Engineer: The target is a bacterial YgiT-type zinc finger domain-containing protein: MKCLHCRGEMARGFAPFHVDRSGCHIVLDTVPAWICGQCGEAYFEEREVDAIQDLIRSVEQNAKKLAATG

The starting binder is this nanobody: QVQLQESGGGLVQAGGSLRLSCAASGRISSSSTMGWYRQAPGKEREFVATIKGDGSTNYADSVKGRFTISRDNAKNTVYLQMNSLKPEDTAVYYCAADGRIYIDDDDEVPYKLLYWGQGTQVTVSS

A model of the two together, with the target as the first chain:
């Protein structure tokens, strides 16, 4: 399957995802993605993004609970 | 969230024409690249055509001169005009678009999302 951007060959693989929010550093090393072998672009699909968003919300909610124990 | 809905598929004789449409709804930018891919039974999904936000287009060699991609930004709709159809064009045609990823309303991350439509069947009989 060819890349939407550069028309290089894409393959199913894994890509890292990271985000810094409110003093938290969240890193996921191996998120499923389409990887272009020519330009290196990684494309996540909606399923992966939904899971990432849920994870981030859970981490932030629990971090608020932890901070409130002081 | 973006939803892509294809329409316009069907059965057509060789040498005929079809026009596919793909309407995008939700949080999509006029700068997104949209395109068409197709998958014949037992084959991998292959590139057909793309149109970038600036209007530039790209086509697979097998469809150049026969297929035309176009876009109506006001309707967030991409079209594929297919002329001089051949039996080897028989496939399920999928609309695709790239999008930005947001964690909250305005908290964008520097990663890309690839959306797919459900596909529309095009069958070209000899």
């Amino acid at each position: 399957m060819k890349c939407l951007h550069c028309r290089g060959e894409m393959a199913r693989g894994f890509a890292p995802f990271h985000v810094d929010r409110s003093g938290c550093h969240i890193v996921l090393d191996t998120v499923p993605a389409w990887i272009c072998g020519q330009c290196g672009e990684a494309y996540f699909e909606e399923r992966e993004v939904d899971a990432i968003q849920d994870l981030i919300r859970s981490v932030e909610q629990n971090a608020k609970k932890l901070a409130a124990t002081g | 969230q973006v939803q892509l809905q294809e329409s316009g598929g069907g059965l057509v004789q060789a040498g005929g024409s079809l026009r596919l449409s793909c309407a995008a709804s939700g949080r999509i930018s006029s700068s997104s690249t949209m395109g068409w891919y197709r998958q014949a039974p037992g084959k991998e999904r292959e590139f057909v055509a793309t149109i970038k936000g600036d209007g530039s287009t790209n086509y697979a060699d097998s469809v150049k001169g026969r297929f035309t991609i176009s876009r109506d930004n006001a309707k967030n709709t991409v079209y594929l005009q297919m002329n001089s159809l051949k039996p080897e064009d028989t496939a399920v045609y999928y609309c695709a678009a790239d999008g930005r990823i947001y964690i909250d309303d305005d908290d964008e991350v520097p990663y890309k999302l690839l959306y797919w439509g459900q596909g529309t069947q095009v069958t070209v009989s000899s």

Analyst: All the structures and binding effects discussed here are predicted, and none is measured.

Engineer: The first step mutates the binder's CDR1. Is the T33M variant a weaker or stronger partner for the target?

Analyst: Weaker, by prediction. T33 rests against target L4. Methionine keeps that contact and reaches target H5, but binder T50 loses touch with L4, so the longer chain may crowd its neighbour. The starting design remains the template, meaning the best design so far, on which each step builds.

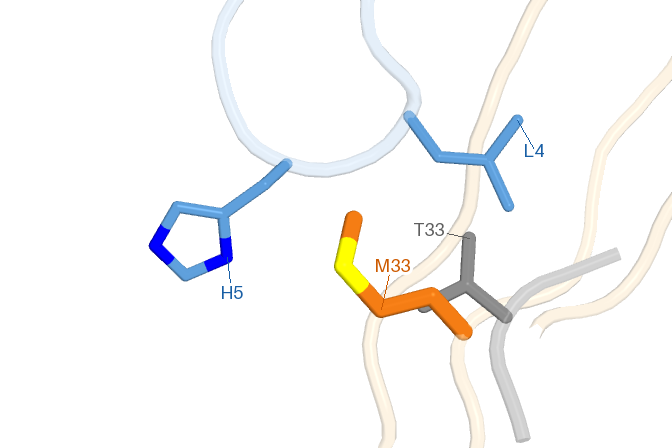
T33M beside target L4 and H5, with the old side chain gray, the new one orange and target residues blue. Throughout, dashed lines are the polar contacts of just the one model drawn; the text counts only contacts that most of the models share.

Engineer: Does L114Y, in CDR3, make the binder stick better?

Analyst: No, predicted binding is far worse. L114 lies against target L4 and Y43, and its backbone hydrogen-bonds to that of target F44. The tyrosine variant cannot be placed reliably on the target, so poor fit of the larger ring is only a guess.

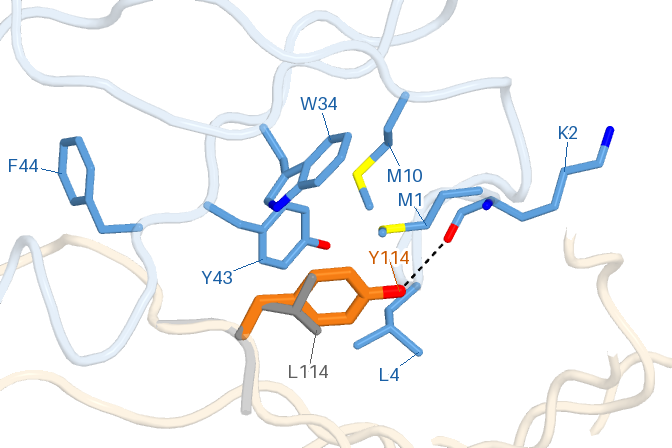
L114Y, with target residues including L4, W34, Y43 and F44.

Engineer: Does L114F enhance binding?

Analyst: No, it reduces modelled binding. Phenylalanine keeps leucine's contacts with target L4 and Y43 and the backbone bond to F44, so the contacts don't explain the loss. A flat ring may suit this space less well than a branched chain.

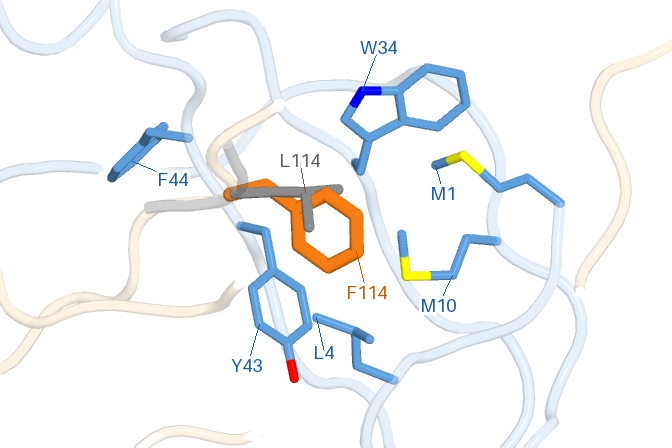
L114F among target L4, W34, Y43 and F44.

Engineer: Suppose I order K52Y in CDR2 together with I101Y in CDR3. Does that bind better or worse than the template?

Analyst: Worse; computed binding drops. K52 only grazes target H5, whereas Y52 presses against it and bonds to its backbone. Y101 keeps isoleucine's contact with target V49 but trades F44 for packing and a hydrogen bond with Q53. Binder T50 gains a bond to target L4, while V109 loses target F17 and V19, and D98 loses target Y43. Lost packing may outweigh the new bonds, but neither mutation can be blamed alone.

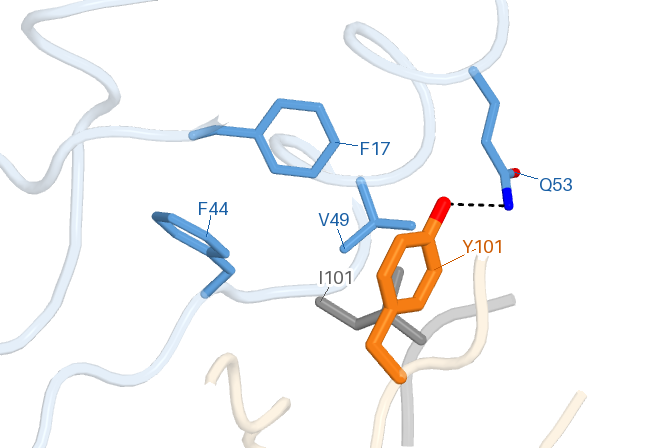
I101Y near target F17, F44, V49 and Q53.

Engineer: With Y111R in CDR3, would the binder hold on more firmly?

Analyst: No, less firmly, the prediction says. Y111 nestles against target F17 and F44 and hydrogen-bonds to both the backbone and side chain of H18. Arginine keeps F44 and bonds to the backbone of target P16, but gives up F17 and H18. This aromatic patch seems suited to a ring with a polar tip.

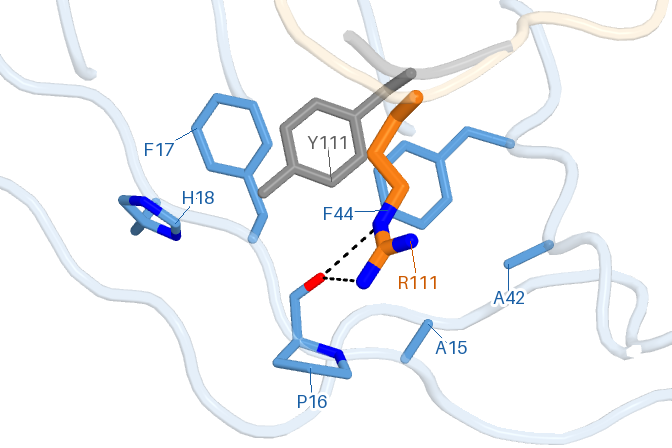
Y111R with target P16, F17, H18 and F44.

Engineer: Is L113V, also in CDR3, a weaker or stronger partner?

Analyst: Stronger, as modelled, and it becomes the template. Leucine touches target E45, E46 and V49, and valine keeps only E45 and V49, so the contacts don't account for the gain. Valine branches close to the backbone and favors extended conformations, which might steady its neighbours K112 and L114 as they pair with the backbone of target F44.

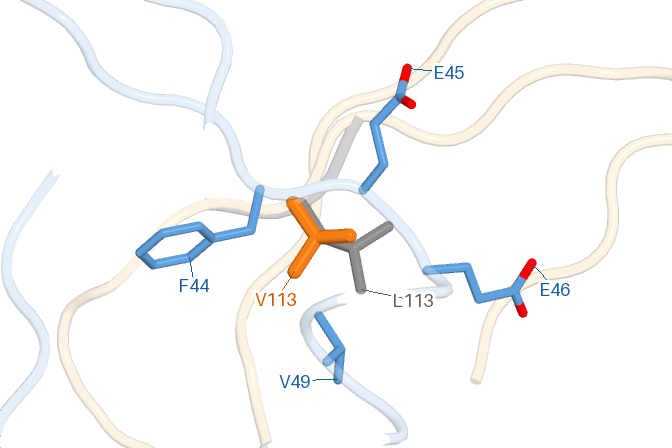
L113V beside target F44, E45, E46 and V49.

Engineer: Do N58D in CDR2 and D98Y in CDR3 together make it stick better?

Analyst: Yes, predicted binding improves, and both join the template. N58 has no stable contact at this stage, while D58 forms a salt bridge with target R7. D98 touches target L4 and Y43; tyrosine adds C3, H5 and a bond to the L4 backbone. Binder F47 and T50 also gain contacts with L4, though L114 loses target Y43. The ring plausibly fills out this part of the interface, but this step cannot separate the mutations.

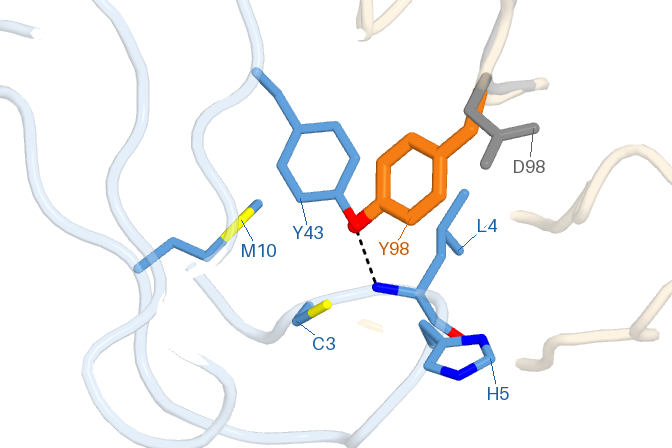
D98Y with target C3, L4, H5 and Y43.

Engineer: Does Y98R enhance binding?

Analyst: No, it is expected to reduce it. Arginine makes a salt bridge with target E41 and a hydrogen bond with Y43, but abandons C3, L4 and H5. Binder F47 and T50 also stop packing against L4. The new charge pair apparently cannot make up for uncovering that stretch of the target.

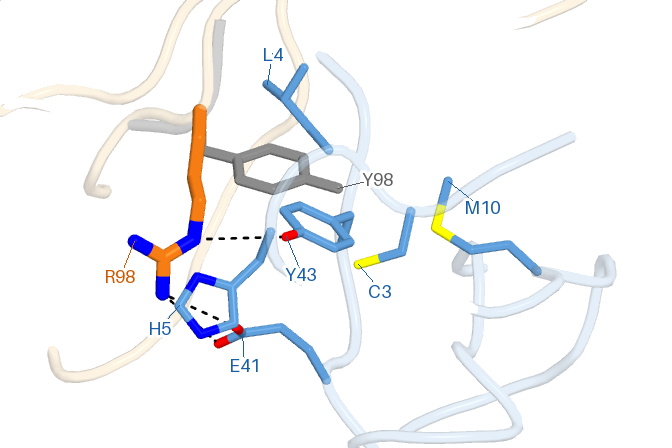
Y98R among target C3, L4, H5, E41 and Y43.

Engineer: If I order Y98A, does it bind better or worse than the template?

Analyst: Worse, by prediction. Alanine only brushes target L4 and Y43, losing the ring's packing and its hydrogen bond. Binder F47, T50 and K52 also lose contacts with target L4 or H5. Both replacements suggest that tyrosine helps seat this target loop.

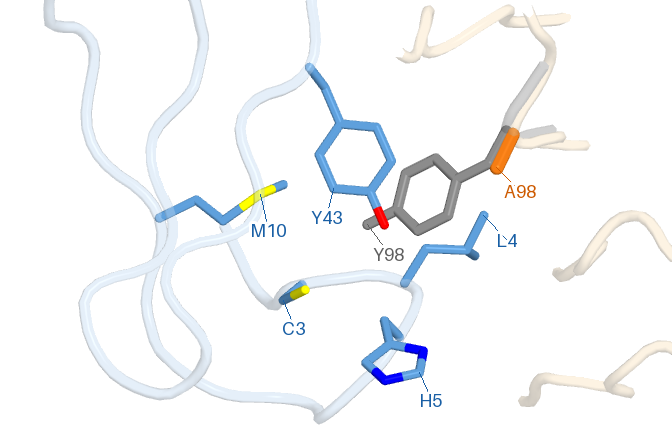
Y98A near target C3, L4, H5 and Y43.

Engineer: Would I103D, in CDR3, give a firmer hold?

Analyst: No, the modelled hold is far weaker. I103 lies against target R21 and the helix residue I56. Aspartate forms a salt bridge with R21 but loses that packing, and binder Y98 loses contacts around target C3 and L4. Binder D104 and D107 already pair with R21, so another acid probably adds little while removing useful hydrophobic surface.

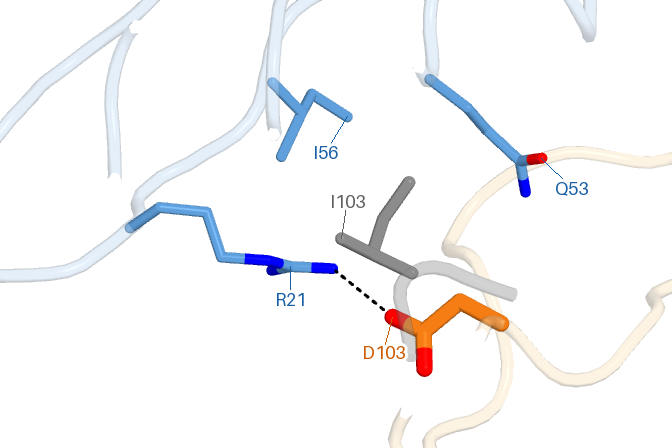
I103D beside target R21, Q53 and I56.

Engineer: Is the L114K variant a weaker or stronger partner?

Analyst: Much weaker, the prediction indicates. The backbone bond to target F44 survives, and binder V113 even gains contact with F44, so the contacts offer no explanation. Placing a charge near target W34 and Y43 may be costly. Leucine outperforms both rings and lysine, suggesting that shape and hydrophobicity each matter.

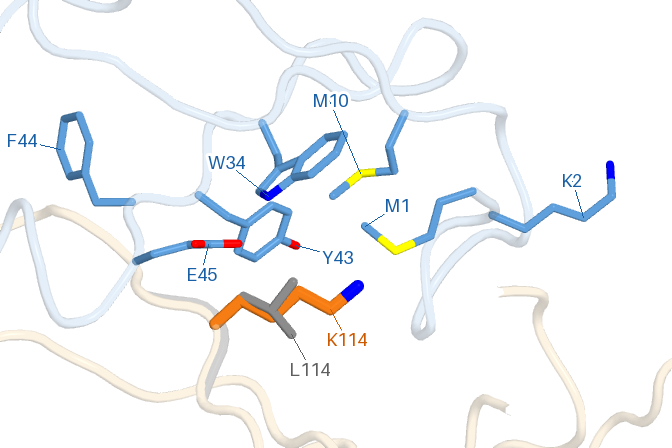
L114K with target W34, Y43, F44 and E45.

Engineer: Does K52D, combined with A96G in CDR3, make the binder stick better?

Analyst: No, computed binding is far worse. In this template K52 leans on target H5 and bonds to its backbone, while A96 skims target L4. Neither replacement keeps a stable contact. Binder F47 also loses target L4 and R7, and T50 loses its bond to L4. Aspartate's short reach, its charge or glycine's flexibility could each contribute; the step doesn't distinguish them.

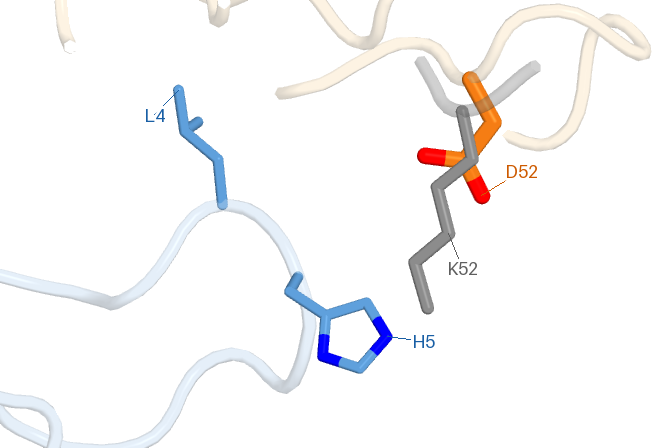
K52D beside target L4 and H5.

Engineer: Does D58E enhance binding?

Analyst: No, predicted binding falls. Glutamate still touches target R7 but loses aspartate's salt bridge. The charge is the same, so the extra length may position the acid awkwardly, though that doesn't establish that the bridge itself is needed.

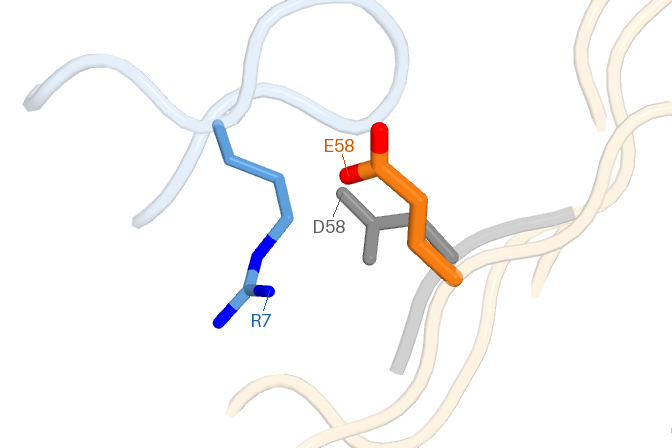
D58E next to target R7.

Engineer: I'm weighing an order for V113Y. Does it bind better or worse than the template?

Analyst: Far worse, as modelled. Valine sits against target E45 and V49, whereas tyrosine makes only glancing contact with Y43, F44 and V49. Binder Y98 gains a bond to target H5 but loses C3 and its bond to L4. The ring is probably too bulky here and shifts the surrounding interface.

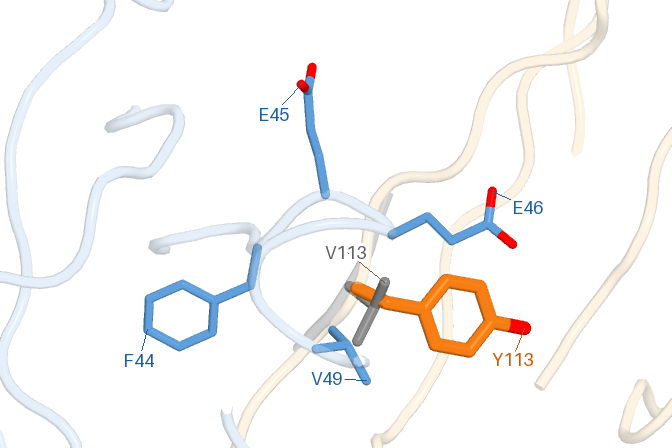
V113Y with target F44, E45, E46 and V49.

Engineer: With T50I in CDR2, would the binder hold on more firmly?

Analyst: No, it is expected to hold far less firmly. T50 both touches target L4 and hydrogen-bonds to its backbone. Isoleucine keeps the packing but has no hydroxyl for the bond. Binder F47, K52 and Y98 also lose packing with target L4, H5 and C3, respectively. Threonine's small size and hydroxyl may both help that region settle.

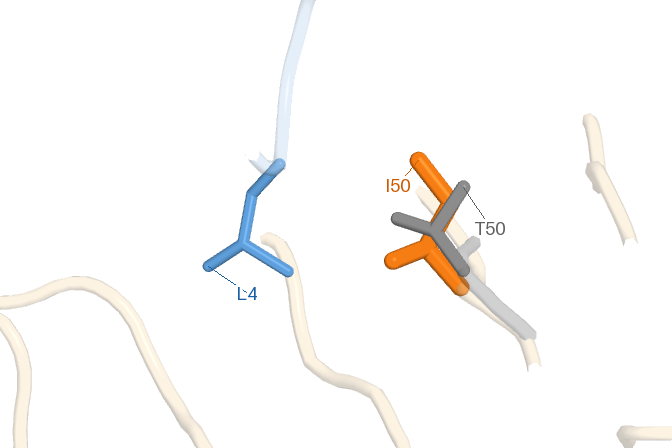
T50I beside target L4.

Engineer: Is V113I a weaker or stronger partner?

Analyst: Stronger, by prediction, and it enters the template. Isoleucine keeps target E45 and V49 and recovers E46. Binder D104 gains a salt bridge with target R57 and a backbone bond to Q53, although D58 and I101 lose packing with target R7 and F44, respectively. Isoleucine may combine valine's early branching with leucine's reach, without tyrosine's bulk.

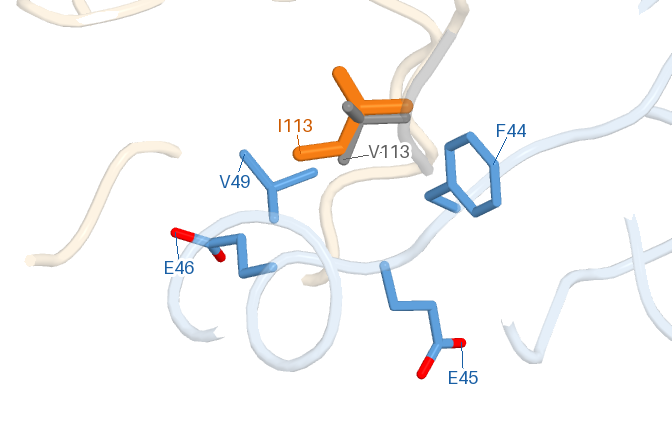
V113I among target F44, E45, E46 and V49.

Engineer: Does D58G make the binder stick better?

Analyst: No, modelled binding stays roughly where it is, and the template keeps D58. Glycine loses the salt bridge and hardly meets target R7, so the bridge seems to contribute little. That suggests glutamate's cost comes from poor fit, and points indirectly to D98Y as the more useful mutation in the earlier pair.

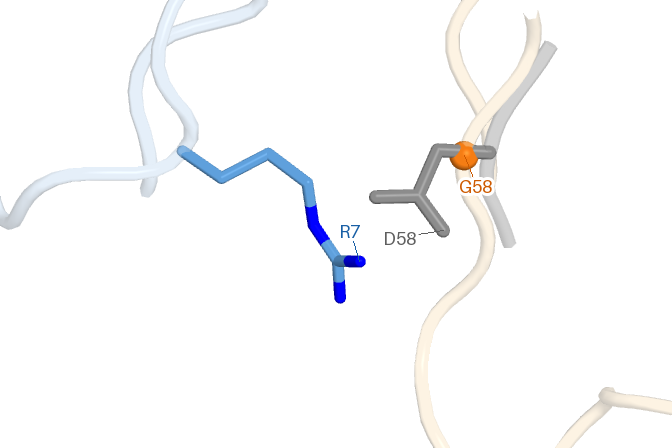
D58G next to target R7.

Engineer: Do Y102S and Y111I, both in CDR3, enhance binding?

Analyst: No, together they sharply reduce predicted binding. Position 102 only grazes target Q53 with either residue. I111 keeps target F17 and F44 but loses tyrosine's bonds to H18. Despite new contacts elsewhere, binder I103 loses target R21, and D104 loses target Q53 and R57. Losing H18 echoes Y111R, but Y102S could also alter the loop's shape, so the cause isn't isolated.

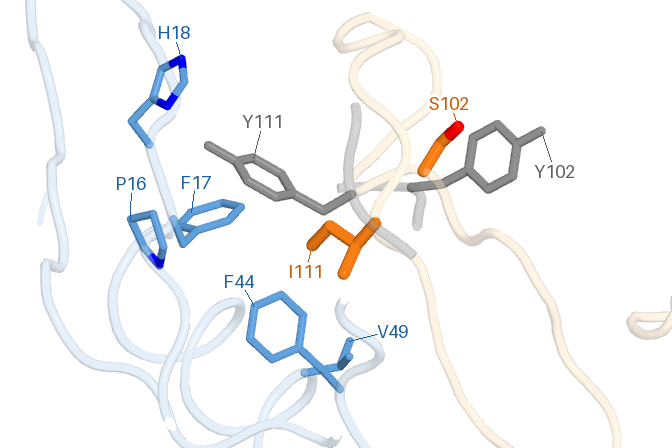
Y111I and Y102S with target F17, H18, F44 and V49.

Engineer: Which design is best overall?

Analyst: The one carrying N58D, D98Y and L113I relative to the start, which is predicted to bind far better than the starting nanobody: QVQLQESGGGLVQAGGSLRLSCAASGRISSSSTMGWYRQAPGKEREFVATIKGDGSTDYADSVKGRFTISRDNAKNTVYLQMNSLKPEDTAVYYCAAYGRIYIDDDDEVPYKILYWGQGTQVTVSS

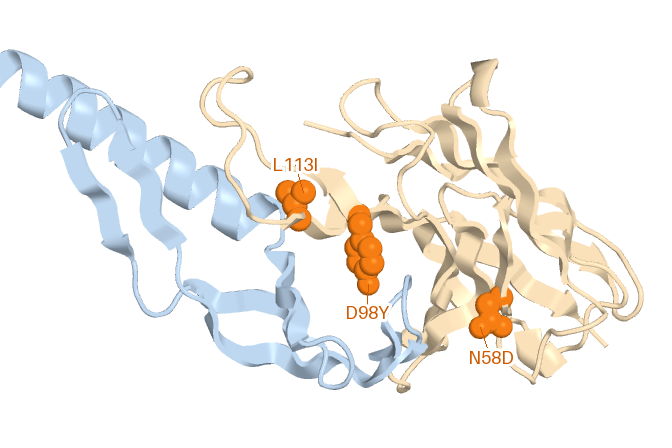
The whole final complex, with the target pale blue, the binder pale orange and the side chains that differ from the start as orange spheres.

Engineer: What does this target want from a binder?

Analyst: The predictions favor close coverage of the target's L4 and H5 loop, combining packing with hydrogen bonds to its backbone. Tyrosine at binder position 98 and a small hydroxyl-bearing threonine at 50 provide both, supported by F47 and K52.

Where CDR3 pairs with the backbone of target F44, they favor branched aliphatic side chains: isoleucine at 113 and leucine at 114. Binder position 111 does best as tyrosine, meeting target F17 and F44 while bonding to H18, and 103 as a hydrophobic residue against target R21 and I56. Binder position 58 is more forgiving, accepting aspartate or glycine, though glutamate fares worse.

They disfavor rings at binder positions 113 and 114, lysine at 114, and larger hydrophobic replacements at 33 and 50. They also disfavor trading packing for a salt bridge, which weakens predicted binding at both 98 and 103.